# Side-chain edits in a nanobody against a DUF6894 domain-containing protein

## The surface and the starting design

The surface that the binder covers is strongly acidic along one loop, then turns apolar and finally polar as it crosses a neighboring helix. It belongs to a DUF6894 domain-containing protein from an unclassified *Rhizobium*. The binder is a nanobody, a single antibody domain that reaches its target mainly through three loops, CDR1, CDR2 and CDR3. Both chains are numbered sequentially from the first residue shown.

Target sequence: MPIYFLHIRHSDSVDEDLEGASFDTLDEATSNAAGALRELVAQNLRAARQIDIYGIEITDPTGAVVASVSVEDAVLRELYQKDR

Starting nanobody sequence: EVQLVESGGGLVQPGGSLRLSCAASGVTSGFNSMGWFRQAPGKGREFVATHRILGNTDRTNYADSVKGRFTISRDNAGNSVYLQMNSLRAEDTAVYYCLFRGFRDDTSPSLEKYWGQGTQVTVSS

In silico complex, binder last:
Amino acid sequence: MPIYFLHIRHSDSVDEDLEGASFDTLDEATSNAAGALRELVAQNLRAARQIDIYGIEITDPTGAVVASVSVEDAVLRELYQKDR
Amino acid sequence: EVQLVESGGGLVQPGGSLRLSCAASGVTSGFNSMGWFRQAPGKGREFVATHRILGNTDRTNYADSVKGRFTISRDNAGNSVYLQMNSLRAEDTAVYYCLFRGFRDDTSPSLEKYWGQGTQVTVSS
């Protein structure tokens, strides 16, 4: 199974995913990244902290960026689309 | 102040077992991960296992080289992580590092990484 790394982008830095995870497909890794973004935003909201998370860059083991997911798409668009 | 306290390393014969422990303090209980990396002499730091808390669910991941032999677990409070290492082999010899990745219990909006100082595991006959 391919291994992907889900790096979290902040305004001034990137929090590198040193652990990685195996996924059957890039689409599965992208869906997992979207879920992770939703949880991270929710944690900041519950703690009344400033939200400084902008997205996730997905890389393969060589470091190549193979996908990205934005907070706007993962949190805002998905929630409003599902409410229909 | 975030602090990580590691224990449980030592010398063991092939086929033996060890249990590593790492306790974190000064952290929030929200989204975080606690896991283990290892570094053998002359090699880079290698992922071993992680336990990630994500809302109401948790997720574990293992390096292929340790699947079926190592088991990661966390205590009820989620601030301590354990690595049960069974069927140890010579290639498991390394310094094992605990990693905590999560938010501090302050106003910082960014995830942080905290490493332990490491504990030596030596598998030798």

The acidic loop holds target residues Asp15, Asp17 and Glu19, with Leu18 among them. In the starting design, Arg52, Arg101 and Lys113 of the binder form salt bridges there, while Ser33 and Thr50 hydrogen-bond to Glu19. Phe31 and Phe103 lie against Leu40 on the target's helix, and the tip of CDR3 reaches His10, Gln50 and Asp52. Every structure and every outcome below is computed; nothing was measured at the bench. Each step edits the best design so far and is compared with it.

## Step 1: aspartate in place of Leu54, tyrosine in place of Ser110, proline in place of Glu112

Leu54, in CDR2, lies against target Glu39. Ser110, in CDR3, rests on His10, and nearby Glu112 has no steady contact with the target. The predicted binding call for the three edits against the target is a large loss, and the starting design remains the best so far. The model finds no placement it can trust, so no new contacts can be described. Aspartate near Glu39 would bring two negative charges together, which may contribute, but the edits are not separated.

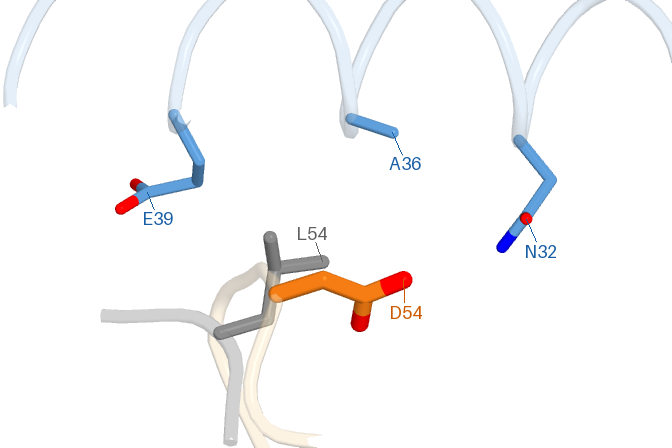
Aspartate in place of Leu54, laid onto the earlier design's pose, with the old side chain in gray, the new one in orange and target residues Asn32, Ala36 and Glu39 in blue. Throughout, dashed lines are the polar contacts of just the one model drawn; the text goes by what most predictions agree on, which may be fewer bonds.

## Step 2: tyrosine in place of Gly55, threonine in place of Ser108, arginine in place of Ser110

Gly55, in CDR2, only grazes target Glu39, and Ser108, in CDR3, only grazes Arg49. Ser110 rests on His10. Together the three edits seem to enhance affinity, a plain gain by prediction, and all three are carried forward. Arg110 now forms salt bridges with Asp12 and Asp52, hydrogen-bonds to Ser13 and lies against His10 and Asp52. Tyr55 covers Gly35 and Ala36, and its backbone hydrogen-bonds to Asn32. Thr108 still makes only slight contact. Phe103 loses Asn44, and Pro109 loses Asp52. Arginine's positive charge plausibly suits the two aspartates, though the gain belongs to the set.

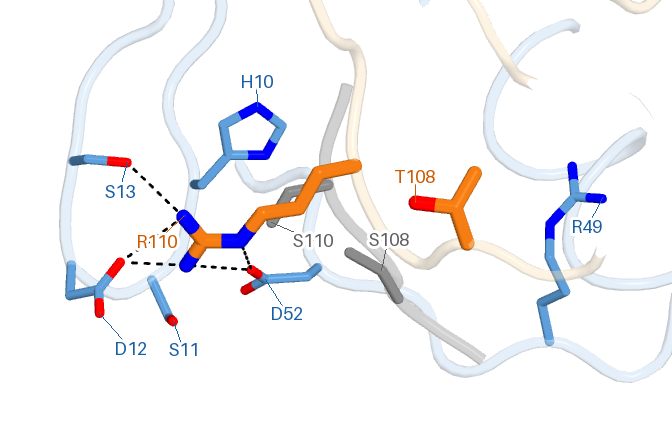
Arginine in place of Ser110 and threonine in place of Ser108, with target residues His10, Ser11, Asp12, Ser13, Arg49 and Asp52.

## Step 3: arginine in place of Phe103

Phe103, in CDR3, packs against target Leu40 and Ile53. Arginine here probably improves binding, a plain predicted gain, and it joins the best design so far. Arg103 hydrogen-bonds to Gln43. Elsewhere, Arg52 gives up its salt bridge with Glu19 and takes up Gly20, both packing on it and hydrogen-bonding to its backbone. Phe31 exchanges Ile8 for Glu39, and Arg101 loses a hydrogen bond to the backbone of Leu6. A long polar side chain may suit this partly polar stretch of helix better than an aromatic ring.

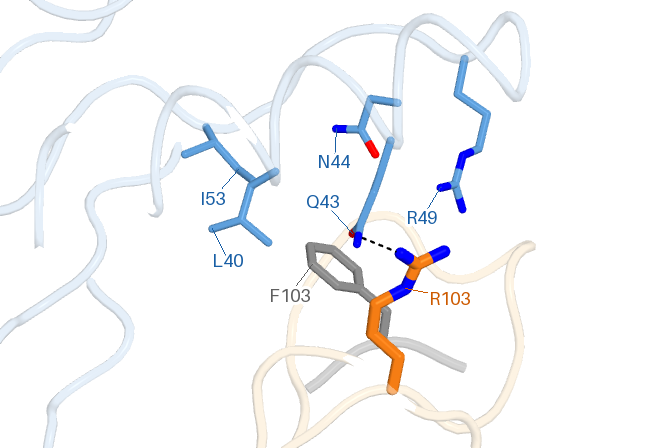
Arginine in place of Phe103, with target residues Leu40, Gln43, Asn44, Arg49 and Ile53.

## Step 4: serine in place of Arg110

Arg110 holds Asp12 and Asp52 through salt bridges, hydrogen-bonds to Ser13 and rests on His10. The predicted binding call for serine here against the target is a large loss, so Arg110 stays. The modelled complex no longer has a dependable arrangement, and the fate of each contact is unknown. This edit stands alone, so the loss can be laid to position 110: serine is short and uncharged, and probably cannot replace arginine's pairing with the two aspartates.

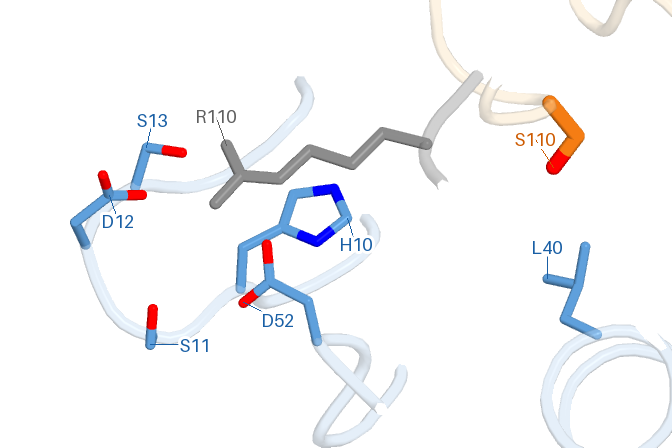
Serine in place of Arg110, laid onto the earlier design's pose, with target residues His10, Ser11, Asp12, Ser13, Leu40 and Asp52.

## Step 5: valine in place of Phe31

Phe31, in CDR1, packs against Ala36, Glu39 and Leu40 on the target's helix. Valine in its place seems to leave affinity intact, as far as the prediction can tell, and the edit is not carried forward. Val31 keeps only Ala36. Meanwhile Arg103 gains hydrogen bonds to the backbone of Leu40 and to Asn44. Valine is smaller but still apolar, and the added bonds from Arg103 may make up for the lost packing.

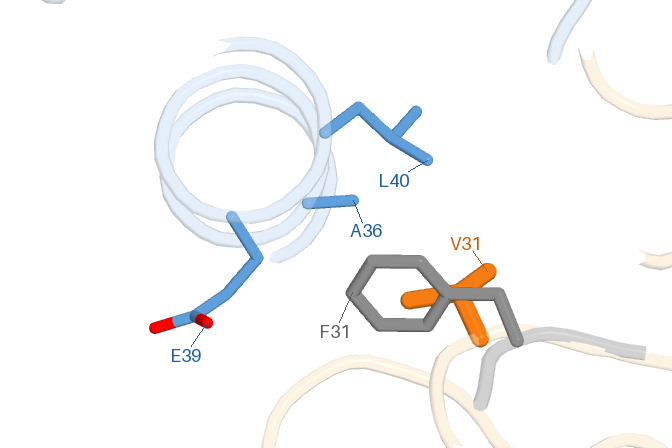
Valine in place of Phe31, with target residues Ala36, Glu39 and Leu40.

## Step 6: tyrosine in place of Lys113

Lys113, near the end of CDR3, forms a salt bridge with target Asp15, hydrogen-bonds to the backbone of Glu16 and packs on Leu18. Tyrosine here probably makes no difference to binding, according to the model, and Lys113 is kept. Tyr113 packs on Leu18 and Glu19 and hydrogen-bonds to Glu19 and to the backbone of Leu18, while Phe37 loses its packing on Glu19. The new side chain appears to trade a charge for aromatic surface and hydrogen bonding, at little net cost.

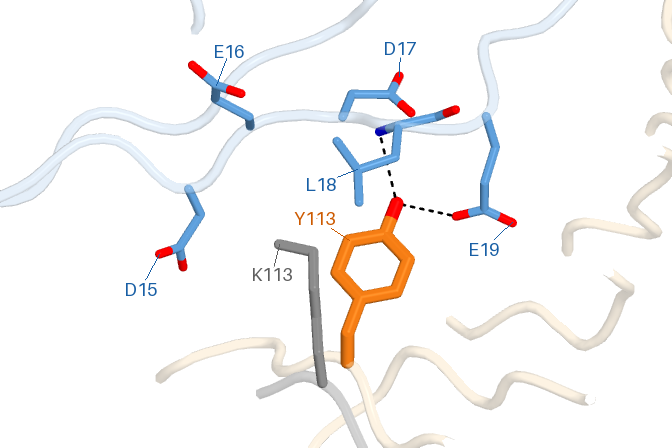
Tyrosine in place of Lys113, with target residues Asp15, Glu16, Asp17, Leu18 and Glu19.

## Step 7: alanine in place of Ser33, phenylalanine in place of Arg59, asparagine in place of Arg110

Ser33, in CDR1, hydrogen-bonds to target Glu19. Arg59, in CDR2, forms a salt bridge with Glu28, hydrogen-bonds to the backbone of Ser22 and packs on Ala21. Arg110 holds Asp12, Ser13 and Asp52 and rests on His10. The predicted binding call for this trio against the target is a large loss, and none of it is kept. No reliable pose emerges to show what replaces the old contacts. Two positive charges that face acidic residues are gone, a likely handicap, but the shares of the three edits cannot be told apart.

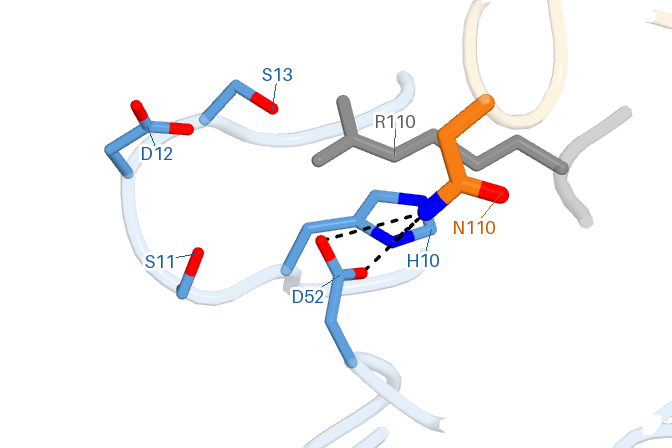
Asparagine in place of Arg110, with target residues His10, Ser11, Asp12, Ser13 and Asp52.

## Step 8: lysine in place of Ser33

Ser33 again starts from its hydrogen bond to target Glu19. Lysine in its place seems to diminish affinity, and the predicted drop is large; the best design so far is unchanged. Yet Lys33 does form salt bridges, with Asp17 and Glu19. Around it, Phe37 loses Leu18 and Glu19, and Thr50 loses its hydrogen bond to Glu19. Small gains by Arg101, Arg103 and Pro109 do not offset this in the prediction. The longer side chain may crowd its neighbors, so that new charge pairs cost more than they return.

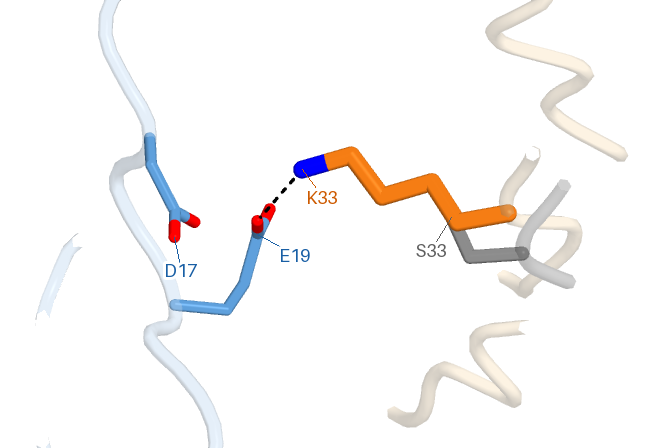
Lysine in place of Ser33, with target residues Asp17 and Glu19.

## Step 9: glutamine in place of Arg52, histidine in place of Thr57, leucine in place of Arg110

Arg52, in CDR2, forms a salt bridge with target Asp17, packs on Gly20 and hydrogen-bonds to its backbone. Thr57, also in CDR2, brushes Asn32. Arg110 keeps its grip on Asp12, Ser13 and Asp52, beside His10. Together these edits probably impair binding, with a large predicted loss, and all are dropped. The model offers no credible pose for the trio. Removing two positive charges from an acidic surface is a reasonable suspect, although histidine at 57 cannot be excluded.

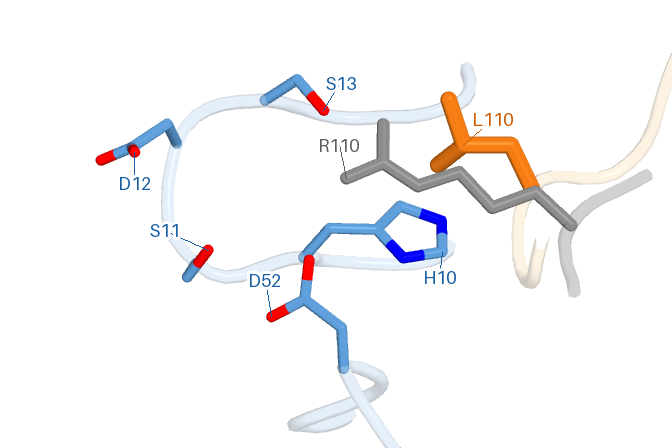
Leucine in place of Arg110, with target residues His10, Ser11, Asp12, Ser13 and Asp52.

## Step 10: glycine in place of Asp106

Asp106, in CDR3, makes only slight contact with target Ala47. The predicted binding call for glycine here against the target is a plain gain, and the edit is carried forward. Gly106 itself does little, grazing Gln43 and Asn44. The other shifts are modest: Phe31 exchanges Glu39 for Ile8, Tyr55 adds packing on Asn32, and Arg101 regains its hydrogen bond to the backbone of Leu6. These contacts explain the gain only thinly. Glycine has no side chain, which may let the loop settle more easily.

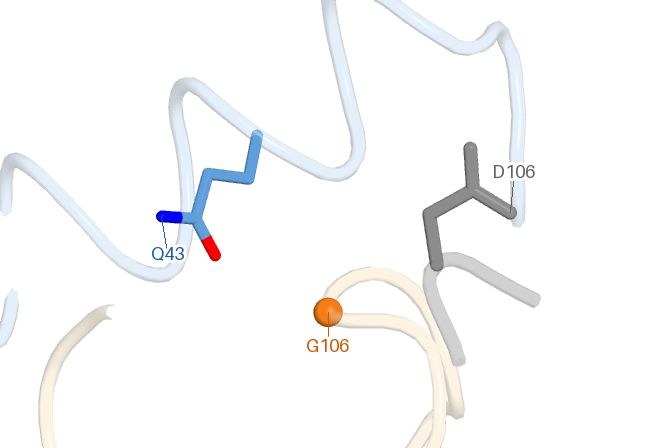
Glycine in place of Asp106, with target residue Gln43.

## Step 11: arginine in place of Met34, histidine in place of Leu54, arginine in place of Pro109

Met34, in CDR1, brushes target Glu19. Leu54 now packs on Phe23. Pro109, in CDR3, packs on Ile51 and shares a backbone-to-backbone hydrogen bond with Asp52. The three edits seem to diminish affinity, again by a large predicted margin, and the best design so far stands. The computed interface is too uncertain to read. Each edit puts a more polar side chain where an apolar one had been, which may suit Phe23 and Ile51 poorly, but no single edit can be blamed.

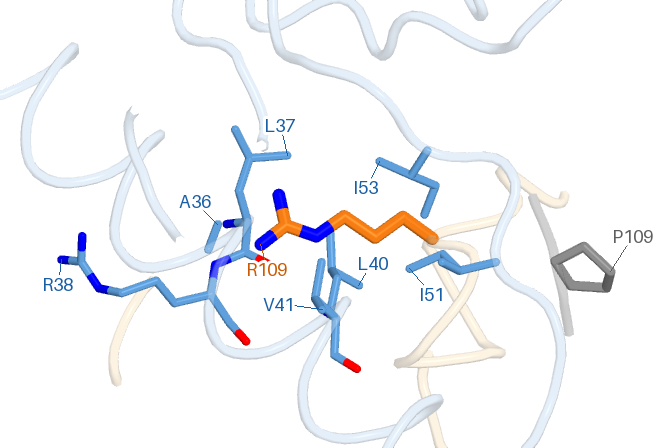
Arginine in place of Pro109, laid onto the earlier design's pose, with target residues Ala36, Leu37, Arg38, Leu40, Val41, Ile51 and Ile53.

## Step 12: asparagine in place of Gly35, phenylalanine in place of Leu54, lysine in place of Pro109

Gly35, in CDR1, lightly touches target Glu19. Leu54 packs on Phe23, and Pro109 keeps its contacts with Ile51 and Asp52. This combination probably impairs binding, with a large loss predicted, and it is not adopted. Once more the model commits to no pose. Charged lysine is a doubtful partner for apolar Ile51, but the other two edits could matter as much.

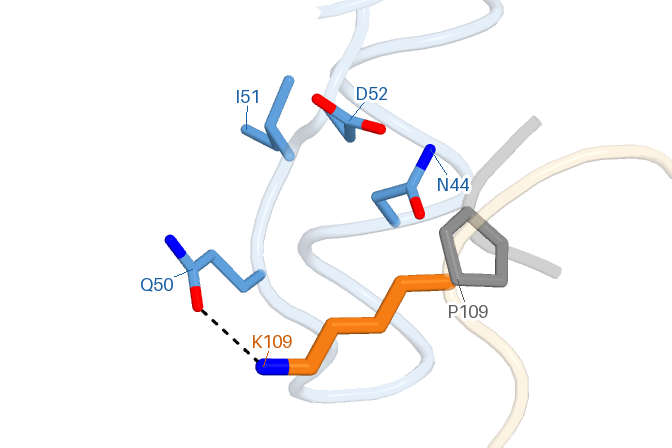
Lysine in place of Pro109, with target residues Asn44, Gln50, Ile51 and Asp52.

## Step 13: glycine in place of Tyr55, proline in place of Gly106, tyrosine in place of Glu112

Tyr55 packs on target residues Asn32, Gly35, Ala36 and Glu39, and its backbone hydrogen-bonds to Asn32. Gly106 grazes Gln43 and Asn44, and Glu112 grazes Asp15. The predicted binding call for these edits against the target is a large loss, and the best design so far is retained. What the new residues touch remains unresolved. Glycine at 55 removes all the aromatic surface that covered the helix, a probable cost, while the effects of the other two are hidden within the set.

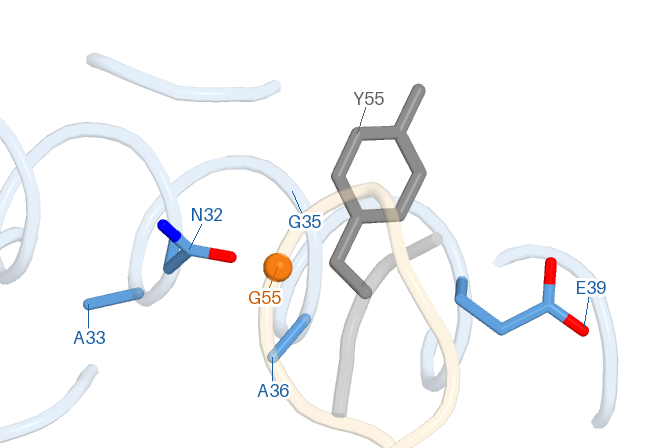
Glycine in place of Tyr55, with target residues Asn32, Ala33, Gly35, Ala36 and Glu39.

## Step 14: glutamine in place of Arg110

Arg110 forms salt bridges with target residues Asp12 and Asp52 and packs on His10 and Asp52. Glutamine in its place seems to diminish affinity, with a large predicted effect, and arginine is kept. Gln110 still rests on His10 and hydrogen-bonds to Asp52, but contact with Asp12 is gone. Tyr55 also loses Asn32 and Ala36, and Phe31 trades Ile8 for Glu39, while the backbone of Leu111 gains a hydrogen bond to Asp15. Glutamine can hydrogen-bond but carries no charge, which is probably what the two aspartates miss.

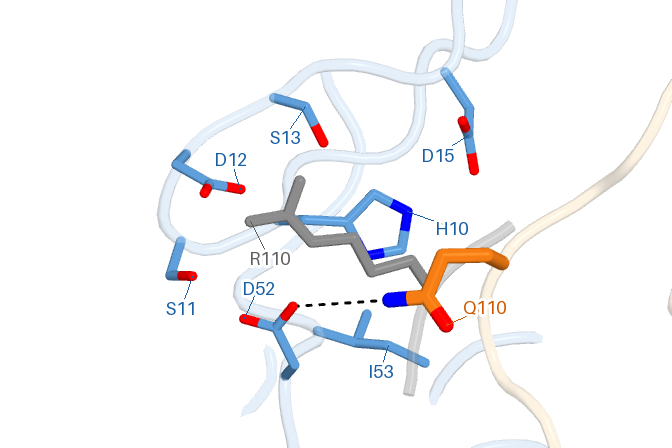
Glutamine in place of Arg110, with target residues His10, Ser11, Asp12, Ser13, Asp15, Asp52 and Ile53.

## Step 15: leucine in place of Arg110

The same salt bridges to target residues Asp12 and Asp52 are at stake, this time with leucine as the only edit. It probably impairs binding, and the predicted loss is large; Arg110 stays. Leu110 finds no lasting contact with the target. Phe31 again trades Ile8 for Glu39, Tyr55 loses Asn32, and Arg101 loses the backbone of Leu6. An apolar side chain has nothing to offer a pair of aspartates, which likely accounts for much of the drop.

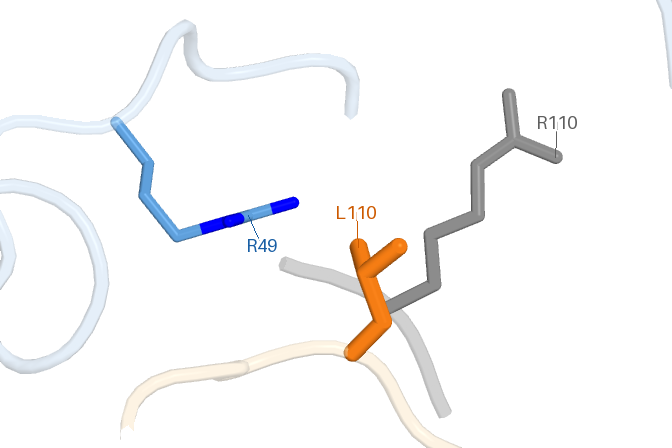
Leucine in place of Arg110, with the old binder laid onto the new pose and target residue Arg49 drawn.

## Step 16: arginine in place of Ser33

Ser33 contributes its hydrogen bond to target Glu19. The predicted binding call for arginine here against the target is a large loss, and serine is retained. Arg33 forms salt bridges with Asp15 and Glu19 and hydrogen-bonds to the backbone of Glu16. Meanwhile Phe37 loses Leu18, Thr50 loses its hydrogen bond to Glu19, and Arg101 loses the backbone of Leu6; Arg59 gains packing on Ala21. As with lysine, a large side chain seems to win charge pairs at the expense of its neighbors.

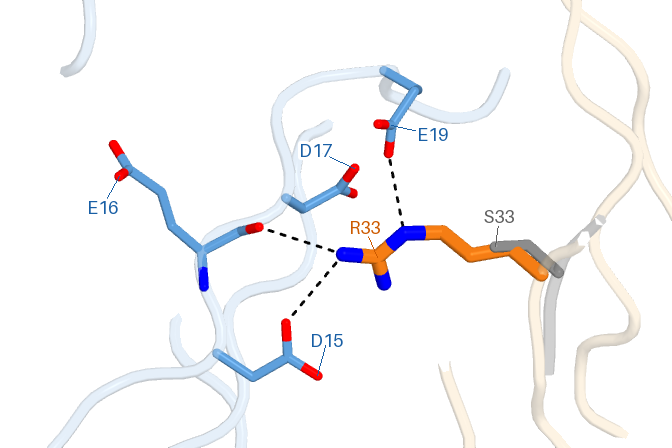
Arginine in place of Ser33, with target residues Asp15, Glu16, Asp17 and Glu19.

## Step 17: tyrosine in place of Arg103

Arg103 now packs on target Leu40, hydrogen-bonds to its backbone, and hydrogen-bonds to Gln43 and Asn44. Tyrosine here seems to diminish affinity, a large drop by prediction, so arginine remains. Tyr103 merely grazes Ile8. Thr107 loses its hydrogen bonds to Asn44 and Arg49, and Arg52 loses its packing on Gly20. Tyrosine is polar at its tip but lacks arginine's charge and flexible length, and it may not be able to serve the same group of partners.

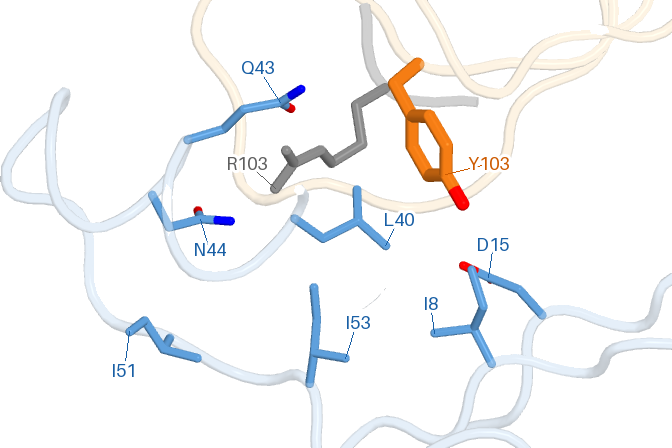
Tyrosine in place of Arg103, with target residues Ile8, Asp15, Leu40, Gln43, Asn44, Ile51 and Ile53.

## Step 18: methionine in place of Leu54

Leu54 packs on target Phe23. Methionine in its place probably impairs binding; the predicted loss is plain rather than large, and leucine is kept. Met54 has only slight contact with Leu6, Phe23 and Asn32. Arg52 leaves Gly20 and returns to a salt bridge with Glu19, Phe31 loses Ile8, Arg59 gains Phe23, and the backbone of Thr108 gains a hydrogen bond to Asn44. Both side chains are apolar, so polarity is unlikely to be the issue; the more flexible methionine may simply pack less firmly.

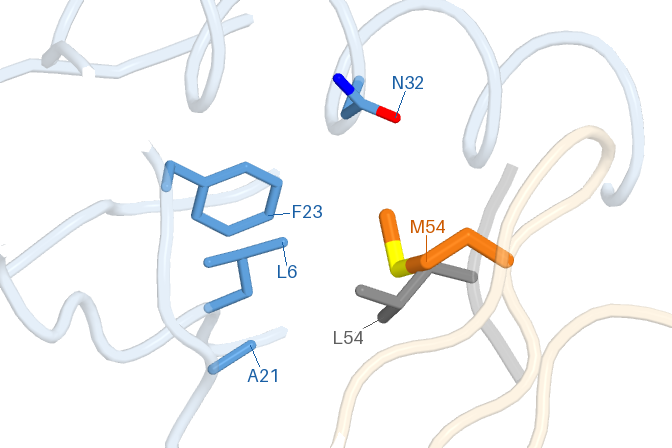
Methionine in place of Leu54, with target residues Leu6, Ala21, Phe23 and Asn32.

## Step 19: valine in place of Phe31, isoleucine in place of Thr50, threonine in place of Tyr55

Phe31 packs on target residues Ile8 and Ala36. Thr50, in CDR2, hydrogen-bonds to Glu19 and packs on it. Tyr55 covers Asn32, Gly35, Ala36 and Glu39, with its backbone hydrogen-bonded to Asn32. The predicted binding call for the three edits against the target is a large loss, and none is carried forward. Val31 packs on Ala36, Glu39 and Leu40. Ile50 keeps only its packing on Glu19, and Thr55 is reduced to Gly35, with a hydrogen bond to its backbone. Ser33 loses Glu19, Phe37 loses Leu18, and Arg52 exchanges Gly20 for a salt bridge with Glu19. Leu54 gains Asn32, and Arg59 gains Phe23. Valine alone was neutral in an earlier background, so the smaller side chain at 55 or the apolar one at 50 may matter more, but this is not settled.

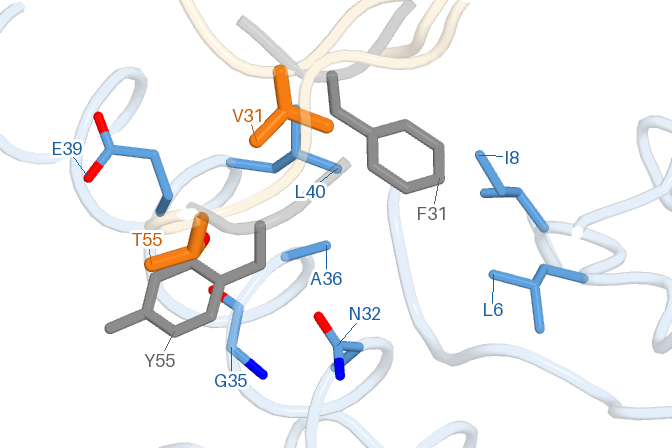
Threonine in place of Tyr55 and valine in place of Phe31, with target residues Leu6, Ile8, Asn32, Gly35, Ala36, Glu39 and Leu40.

## The final design

The best design overall is the one reached at step 10. It carries Tyr55, Arg103, Gly106, Thr108 and Arg110, and its predicted binding is far better than that of the starting design.

Final nanobody sequence: EVQLVESGGGLVQPGGSLRLSCAASGVTSGFNSMGWFRQAPGKGREFVATHRILYNTDRTNYADSVKGRFTISRDNAGNSVYLQMNSLRAEDTAVYYCLFRGRRDGTTPRLEKYWGQGTQVTVSS

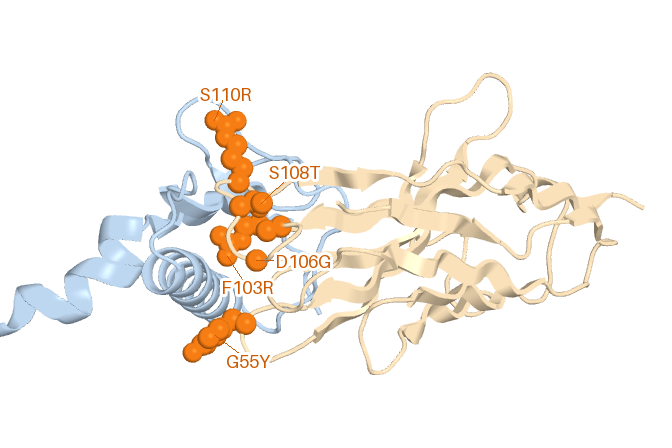
The whole final complex, with the target in pale blue, the binder in pale orange and the side chains that differ from the start shown as orange spheres.

## What this target wants from a binder

The predictions favor a positive side chain wherever the binder meets an acidic pocket with room for it. Position 110 is the clearest case: serine, glutamine and leucine, each tried alone, all fall far behind arginine, which faces target residues Asp12 and Asp52. Arg52, Arg59 and Arg101 also pair with acidic residues in the final model, but 52 and 59 were edited only in company and 101 not at all, so their worth is inferred from contacts.

Charge is not enough by itself. At position 33, beside Glu19, the predictions favor small serine over lysine or arginine, even though both form salt bridges. Position 113 is more tolerant, with lysine and tyrosine about equal.

Over the helix, position 103 favors a long, polar arginine that reaches Leu40, Gln43 and Asn44; phenylalanine and tyrosine both do worse. Position 54 favors leucine against Phe23, with methionine a weaker substitute. Position 31 accepts phenylalanine or valine. A broad aromatic side chain at 55 looks useful over Ala36, but it was never tested apart from other edits. Glycine is favored over aspartate at 106, for reasons the contacts leave open.

The predictions advise against losing the charge at 110, adding bulk at 33 or placing an aromatic ring at 103. Replacing Pro109 with a long positive side chain also looks risky, though it was tried only alongside other edits.